# Designing a nanobody against CSON012388 protein from Nematocera

Target sequence: MTLDSMALAEKVQAKVHQEYKILAEFKMLQSESIPGLYLIPSAESSFAWFGVIFVRQGLYQDGIFRFLISIPQEFPNTSQPPTVIFQSQVYHPSICPFTGTMDISEAFPKYSSENHLWQIAKYIIYLFEYPDQGKTVNKEAFDAWTENNAEFMAKVKECVKLSIDKLYDPAPTEDKHYIKFDKYDNELHEPVLNEMKNYAEESL

Starting nanobody, numbered sequentially along the chain: QVQLVESGGGLVQPGGRLRLSCAASGFRFEDYSMQWYRQSPGTERELVAAISRFPGLTDYGDSVKGRFTISRDNAKTTVYLEMNSLKPEDTATYYCSALGVLLRYWGRGTQVTVSS

Folding the sequences together gives this model.
């Protein structure tokens, strides 16, 4: 066995260990049973988790927003938090209007072994319930929230409607775990919940 | 298969103008933010301009603000970079990039040279 072959074997073992840690994060998330929030790891990369949030109450009520959680490649050996990126166009003080990235740094300034993806998931829900309690990255939205609430509510209703209008758009990827909805099926929650359960049962 | 094909590069005098185009195929263009990056030998690739997948939003590097304009035509699946008041420091290989929520694609680049 050469030195190059030994280095490769060590890299493979590190990748396998990393995959097990990511799977453990998914199983913790599943056990939390967070209502209205669904996350399914990509079939092509366990570092990318396809997400959907069904907002049941509050200002964003009835919104069905698609997002991605991107786990750093150095996980778990990094203090960099996972990135939350919305595919849906969302009008929100903590979501960048240009990139769709939700800033989670108020809750996760550093990421450690005590932090888990299920906590990020709950924080996403929290920010949809309390849009002014996170880090502001869309100043126009924050100013509307504080100074012109009627304008804020109108733009929120627009993004909620847009999320529904675009629900059945073609998938942006061939990944079989991308969450798809059947436009001829009135059940939205049950298919996603079942897909998430199936992933958990097929994984370690 | 995904393709990003840049065109419109060339040699131009300082103060001149060029229009770069990037024709895209093999993916749903409207789901991707489009960018122009540039790179000179021995330097890191730098963002020049970006246009969001969300309507009406653009961003520019500080050194090109007011001189360059990015635009897109979703019907033609093409992104453009209008470059005015060109300077020798704008000399670089210009790369088109498409960024979706999951994937990023790169073009092969087109050379822009600003020299008297």
């Amino acid at each position: 066995m050469t030195l190059d072959s030994m280095a490769l074997a060590e890299k493979v073992q590190a990748k396998v260990h990393q995959e097990y840690k990511i799977l453990a994060e998914f199983k913790m998330l599943q056990s939390e049973s967070i209502p209205g929030l669904y996350l399914i790891p990509s079939a092509e990369s366990s570092f990318a988790w396809f997400g959907v949030i069904f907002v049941r109450q509050g200002l964003y009520q009835d919104g069905i927003f698609r997002f991605l959680i991107s786990i750093p490649q150095e996980f778990p050996n990094t203090s960099q938090p996972p990135t939350v990126i919305f595919q849906s166009q969302v009008y929100h003080p903590s979501i960048c209007p240009f990139t769709g990235t939700m800033d989670i740094s108020e809750a996760f300034p550093k990421y450690s072994s005590e932090n888990h993806l299920w906590q990020i998931a709950k924080y996403i829900i929290y920010l949809f319930e309390y849009p002014d309690q996170g880090k502001t990255v869309n100043k126009e939205a924050f100013d509307a929230w504080t100074e012109n609430n009627a304008e804020f509510m109108a733009k929120v209703k627009e993004c909620v409607k847009l999320s529904i209008d675009k629900l059945y758009d073609p998938a942006p990827t061939e990944d079989k775990h991308y969450i798809k909805f059947d436009k001829y099926d009135n059940e939205l929650h049950e298919p996603v919940l079942n897909e998430m359960k199936n992933y958990a049962e097929e994984s370690l | 298969q995904v393709q990003l094909v840049e065109s419109g590069g060339g040699l131009v005098q300082p103060g001149g103008r060029l229009r770069l185009s990037c024709a895209a195929s093999g993916f749903r263009f409207e789901d991707y933010s489009m960018q122009w990056y540039r790179q000179s030998p021995g330097t890191e690739r730098e963002l020049v301009a970006a246009i969001s997948r969300f309507p009406g939003l653009t961003d520019y590097g500080d050194s090109v603000k007011g001189r360059f304009t990015i635009s897109r035509d979703n019907a033609k699946t093409t992104v453009y970079l209008e470059m005015n008041s060109l300077k020798p420091e704008d000399t670089a290989t210009y790369y088109c990039s498409a960024l979706g929520v999951l994937l990023r694609y790169w073009g092969r680049g087109t050379q822009v040279t600003v020299s008297s």

All structures and effects here come from computer prediction, and none has been confirmed by experiment.

## Around the target's Phe98 and Gln89

Step 1. What does P55G+L57Y do in CDR2? The binder's Pro55 grazes target Gln89, and its Leu57 rests against target Pro97 and Phe98.

Result: The predicted effect is strongly negative, so the starting design remains the parent. The variant cannot be placed reliably on the target. Loosening the backbone while enlarging a nearby side chain may unsettle this loop, but the two effects cannot be separated.

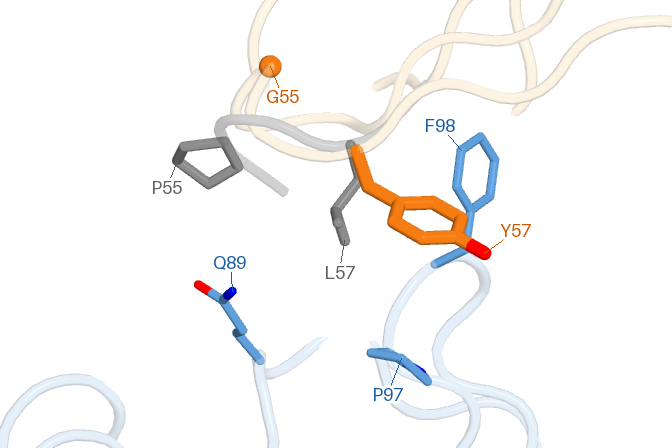
L57Y+P55G overlaid on the parent's pose near target Gln89, Pro97 and Phe98, with old side chains gray, new ones orange and target residues blue. In every panel, a dashed line is a polar contact in that particular model; a bond that most other predictions lack is treated as absent in the text.

Step 2. How does D31T+A50F+T58S fare? The binder's Asp31 lies against target Pro172, while Ala50 contacts target Phe98 and Thr58 just brushes it.

Result: This has a large negative predicted effect, and no dependable binding arrangement emerges. A phenyl ring may not fit where alanine's methyl group meets target Phe98, though the other mutations could contribute.

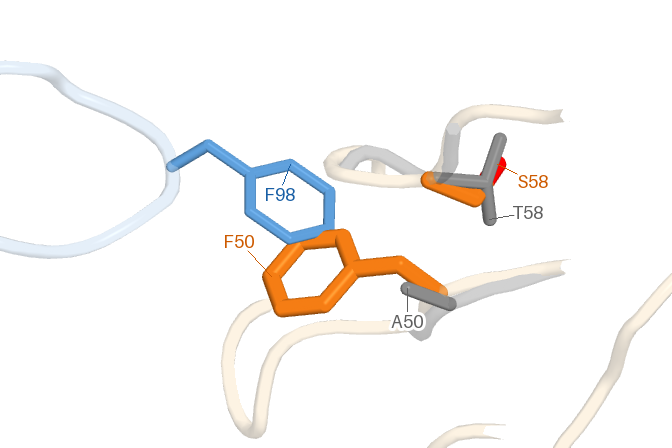
A50F+T58S overlaid on the parent's pose beside target Phe98.

Step 3. What follows from R28L+F54L? The binder's Arg28 forms a salt bridge with target Asp169, and Phe54 lies across target Ser88, Gln89 and Phe98.

Result: The predicted effect is negative, with the binder's placement uncertain. Leucine supplies neither a positive charge nor a flat aromatic face, and either loss could matter.

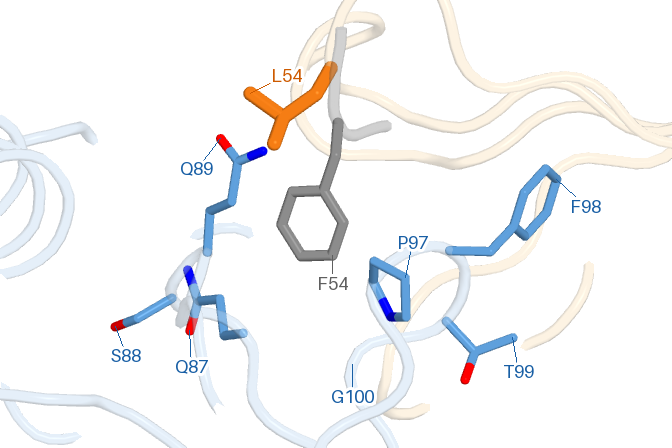
F54L overlaid on the parent's pose, with target residues including Ser88, Gln89 and Phe98.

Step 4. What about Y32R+F54W? The binder's Tyr32 makes no consistent contact with the target, while Phe54 touches target Ser88, Gln89 and Phe98.

Result: The prediction shows a strongly negative effect and gives no trustworthy complex. Tryptophan may fit this site less well than phenylalanine, or losing Tyr32 may alter the binder's own loop packing.

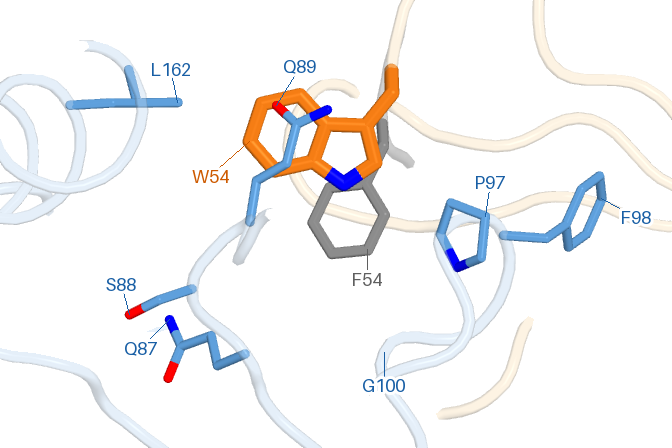
F54W overlaid on the parent's pose, with target residues including Gln89, Pro97 and Phe98.

## Backbone contacts and nearby packing

Step 5. How does the interface respond to R53G+L102Y? The binder's Arg53 hydrogen-bonds to the backbone of target Phe86 and Thr99. In CDR3, Leu102 sits against target Phe50 and Leu68.

Result: A large negative effect is predicted, and the docking is unreliable. Glycine removes the side chain at 53 while tyrosine adds bulk against a hydrophobic patch. Either could be responsible.

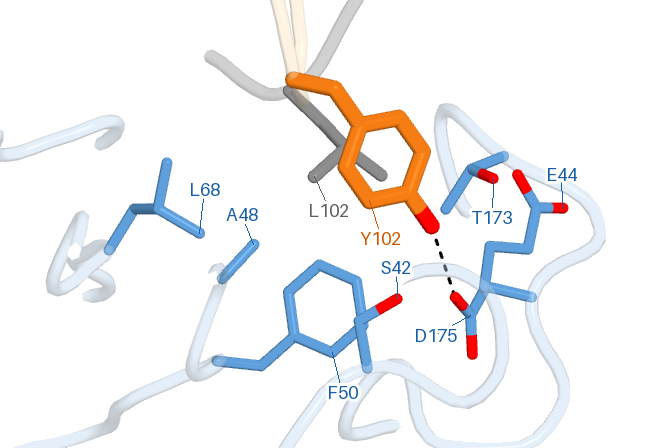
L102Y with surrounding target residues, including Phe50 and Leu68.

Step 6. What does R28T+R53S do? Of these binder arginines, Arg28 pairs with target Asp169 and Arg53 reaches the backbone of target Phe86 and Thr99.

Result: The predicted effect is strongly negative, with no credible placement. Giving up both long, charged side chains may cost too much polar contact at once, which does not show that each is essential.

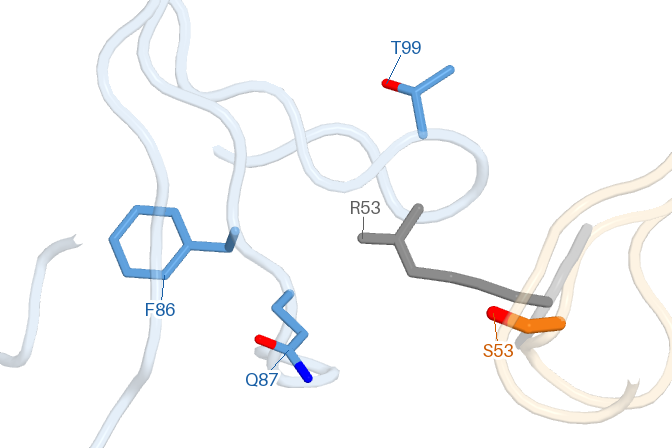
R53S overlaid on the parent's pose near target Phe86, Gln87 and Thr99.

Step 7. Where does A50V+P55T lead? The binder's Ala50 touches target Phe98, and Pro55 skims target Gln89.

Result: The predicted effect is negative, and the modelled arrangement is doubtful. As in step 2, growth at position 50 may crowd target Phe98, although threonine could also reshape the loop.

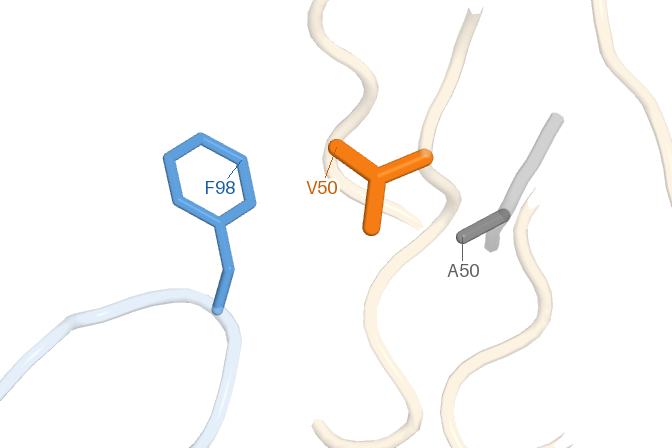
A50V beside target Phe98.

Step 8. What happens with S52L+P55Y+T58S? The binder's Ser52 lies against target Phe98 and hydrogen-bonds to its backbone. Pro55 and Thr58 make only glancing contact with target Gln89 and Phe98, respectively.

Result: Here the predicted effect is large and negative, and the binder finds no convincing position. Leucine may be too big for the space beside target Phe98, but no single mutation can be blamed.

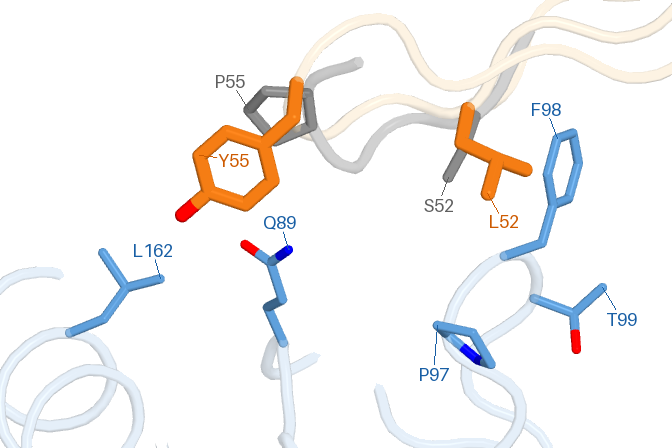
S52L+P55Y overlaid on the parent's pose, with target residues including Gln89, Pro97 and Phe98.

## CDR3 and the neighbouring loops

Step 9. What does L57Y+L103T bring? The binder's Leu57 contacts target Pro97 and Phe98, while Leu103 has no lasting contact with the target.

Result: The predicted effect is strongly positive, and this variant becomes the parent. Tyr57 covers the same two target residues, and Thr103 stays off the interface. Elsewhere, the binder's Arg28 gains packing against target Asp169, and its Asp59 loses contact with target Phe98.

An aromatic ring plausibly suits the proline and phenylalanine rings. However, L57Y also appeared in step 1, so its value may depend on the accompanying mutations, and L103T may share the credit.

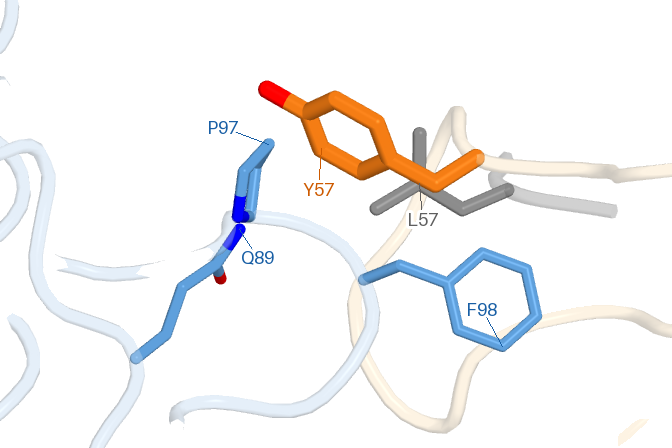
L57Y near target Gln89, Pro97 and Phe98.

Step 10. How does S33T+G100F change things? The binder's Ser33 only brushes target Phe98, and its Gly100 makes no consistent contact.

Result: A positive effect is predicted, and both mutations join the parent. Thr33 presses against target Phe98 and hydrogen-bonds to its backbone, while Phe100 reaches target Gln87 and Pro172. Both probably fill unused space.

Other binder contacts shift too. Asp31 gains a salt bridge with target Lys166, and Arg28 loses its added packing. Ser52 moves its hydrogen bond from the backbone of target Phe98 to that of Pro97, and Arg53 moves one from target Thr99 to Gln87.

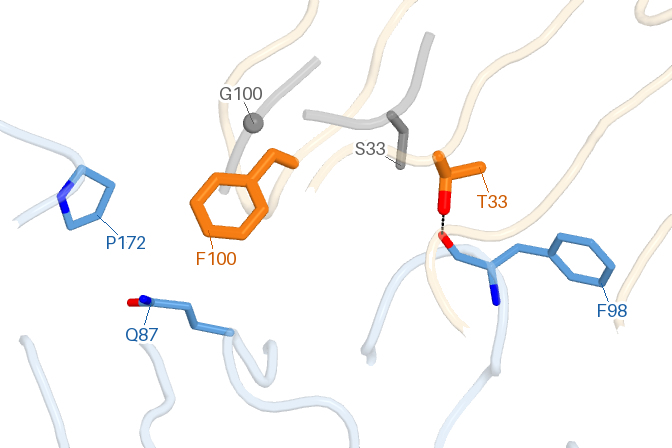
S33T+G100F with target Gln87, Phe98 and Pro172.

## The CDR2 turn

Step 11. What is the effect of S52A+R53S? The binder's Ser52 touches target Phe98 and hydrogen-bonds to the backbone of target Pro97. Arg53 bonds to the backbone of target Phe86 and Gln87.

Result: The predicted effect is about neutral, so the parent stays. Ala52 nestles against target Pro97 and Phe98, and Ser53 hydrogen-bonds to target Gln89. The binder's Phe54 trades target Pro97 for Glu158 and Leu162, Arg28 regains packing with target Asp169, and Tyr57 loses a hydrogen bond to target Asn138. Gains and losses seem to balance, so Arg53 appears replaceable in this background.

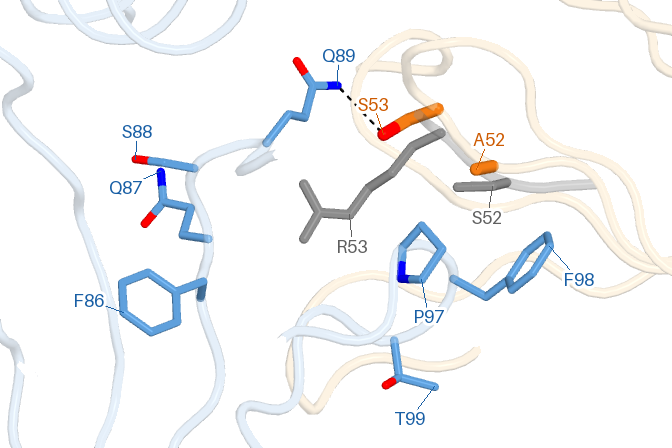
R53S+S52A with target residues including Phe86, Gln87, Gln89, Pro97 and Phe98.

Step 12. What about S52A+R53S+P55G? The binder's Ser52 and Arg53 make the same contacts as before step 11, and Pro55 grazes target Gln89.

Result: The predicted effect is positive, making this the new parent. Ala52 contacts target Phe98, Ser53 hydrogen-bonds to target Gln89, and Gly55 has no regular target partner.

Only P55G distinguishes this variant from step 11, so it accounts for the difference here, though not through contacts of its own. Glycine may let the turn settle more comfortably. Step 1 suggests that this depends on the surrounding sequence.

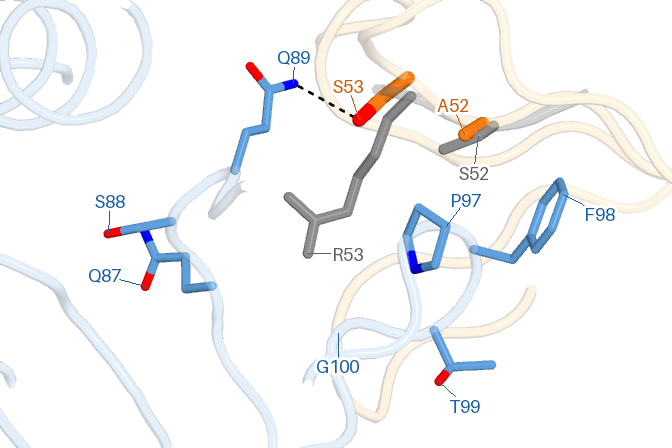
R53S+S52A with target residues including Gln89, Pro97 and Phe98.

## Around binder position 57

Step 13. How does A52I+Y57M fare? The binder's Ala52 touches target Phe98. Tyr57 now lies against target Pro97, Phe98, Asn138 and Glu140, and hydrogen-bonds to the last two.

Result: The predicted effect is strongly negative, and no reliable complex forms in the model. Isoleucine may crowd position 52, as leucine may have in step 8, while methionine lacks tyrosine's ring and hydroxyl.

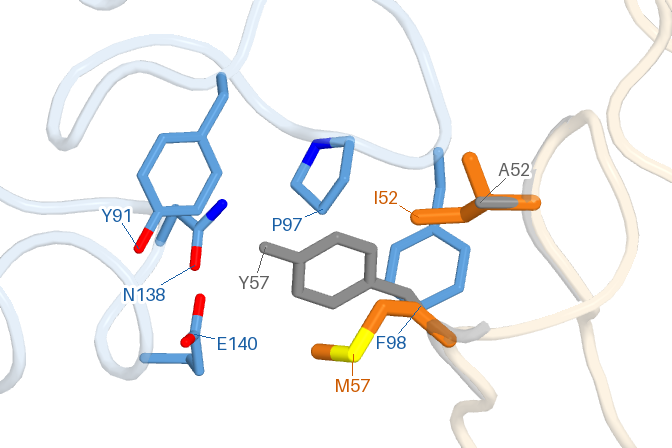
Y57M+A52I overlaid on the parent's pose near target Tyr91, Pro97, Phe98, Asn138 and Glu140.

Step 14. What does I51L+Y57S+L102E do? The binder's Ile51 skims target Phe98, Tyr57 spans target Pro97, Phe98, Asn138 and Glu140, and Leu102 contacts target Leu68 and Ile85.

Result: A negative effect is predicted. Leu51 keeps the faint contact. Ser57 still touches target Pro97 and Phe98 but cannot reach Asn138 or Glu140, and the binder's Phe54 loses target Pro97. Glu102 retains its neighbours and adds a hydrogen bond to target Ser70. That bond may not repay the lost tyrosine contacts and the cost of placing a charge against hydrophobic residues.

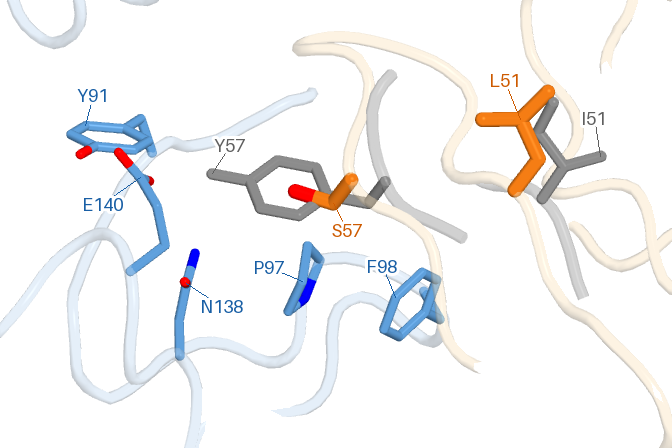
Y57S+I51L with target Tyr91, Pro97, Phe98, Asn138 and Glu140.

Step 15. What comes of A50L+Y57F+L99F? The binder's Ala50 contacts target Phe98, Tyr57 makes the packing and hydrogen bonds just described, and Leu99 touches target Thr99.

Result: The predicted effect is large and negative. Leu50 and Phe99 keep the same target partners. Phe57 retains tyrosine's packing and adds target Tyr91, but loses both hydrogen bonds. The missing hydroxyl is a likely cost, and the bulkier residues at 50 and 99 may add strain.

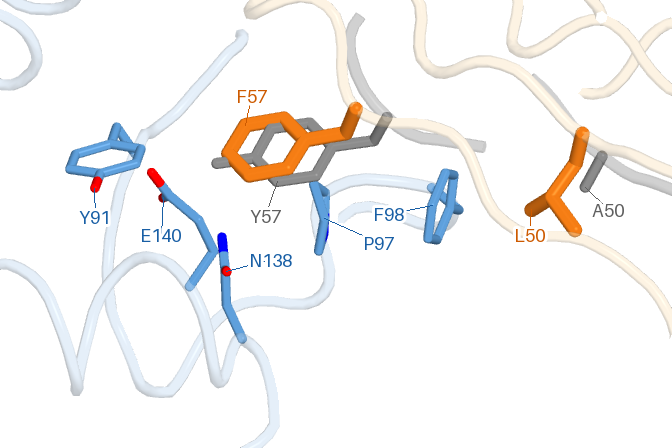
Y57F+A50L with target Tyr91, Pro97, Phe98, Asn138 and Glu140.

## What this target wants from a binder

The best design is that of step 12, carrying S33T+S52A+R53S+P55G+L57Y+G100F+L103T. Its interface is modelled with confidence, and its predicted effect relative to the start is strongly positive.

Final sequence: QVQLVESGGGLVQPGGRLRLSCAASGFRFEDYTMQWYRQSPGTERELVAAIASFGGYTDYGDSVKGRFTISRDNAKTTVYLEMNSLKPEDTATYYCSALFVLTRYWGRGTQVTVSS

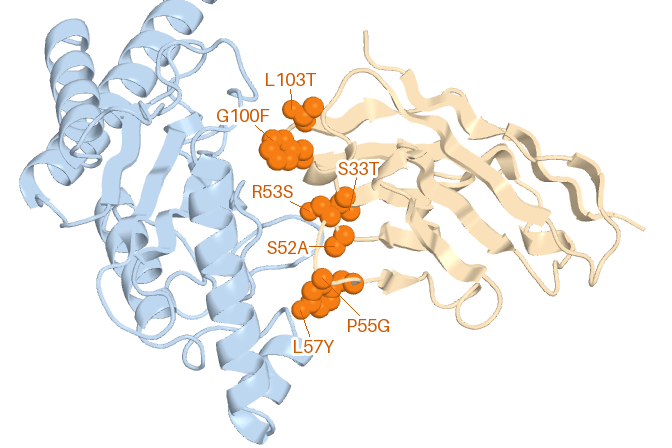
The whole final complex, with the target pale blue, the binder pale orange and side chains that differ from the start as orange spheres.

The predictions favor surrounding target Phe98 with compact binder residues: threonine at 33, alanine at 50, and alanine or serine at 52. They favor tyrosine at 57, whose ring covers target Pro97 and Phe98 and whose hydroxyl can bond to target Asn138 and Glu140. In the binder's turn, Ser53 and Phe54 engage target Gln89, with Gly55 preferred alongside them.

In CDR3, the favored residues are hydrophobic: Phe100 against target Gln87 and Pro172, and Val101 and Leu102 against target Leu68 and Ile85. In CDR1, Arg28 and Asp31 pair with target Asp169 and Lys166, respectively, although Arg28 also sits near that lysine's like charge.

The predictions discourage larger side chains at binder positions 50 and 52, removing the Tyr57 hydroxyl, and replacing Arg28, Phe54 or Leu102. Each warning rests on combined mutations, so the role of any single position remains an inference.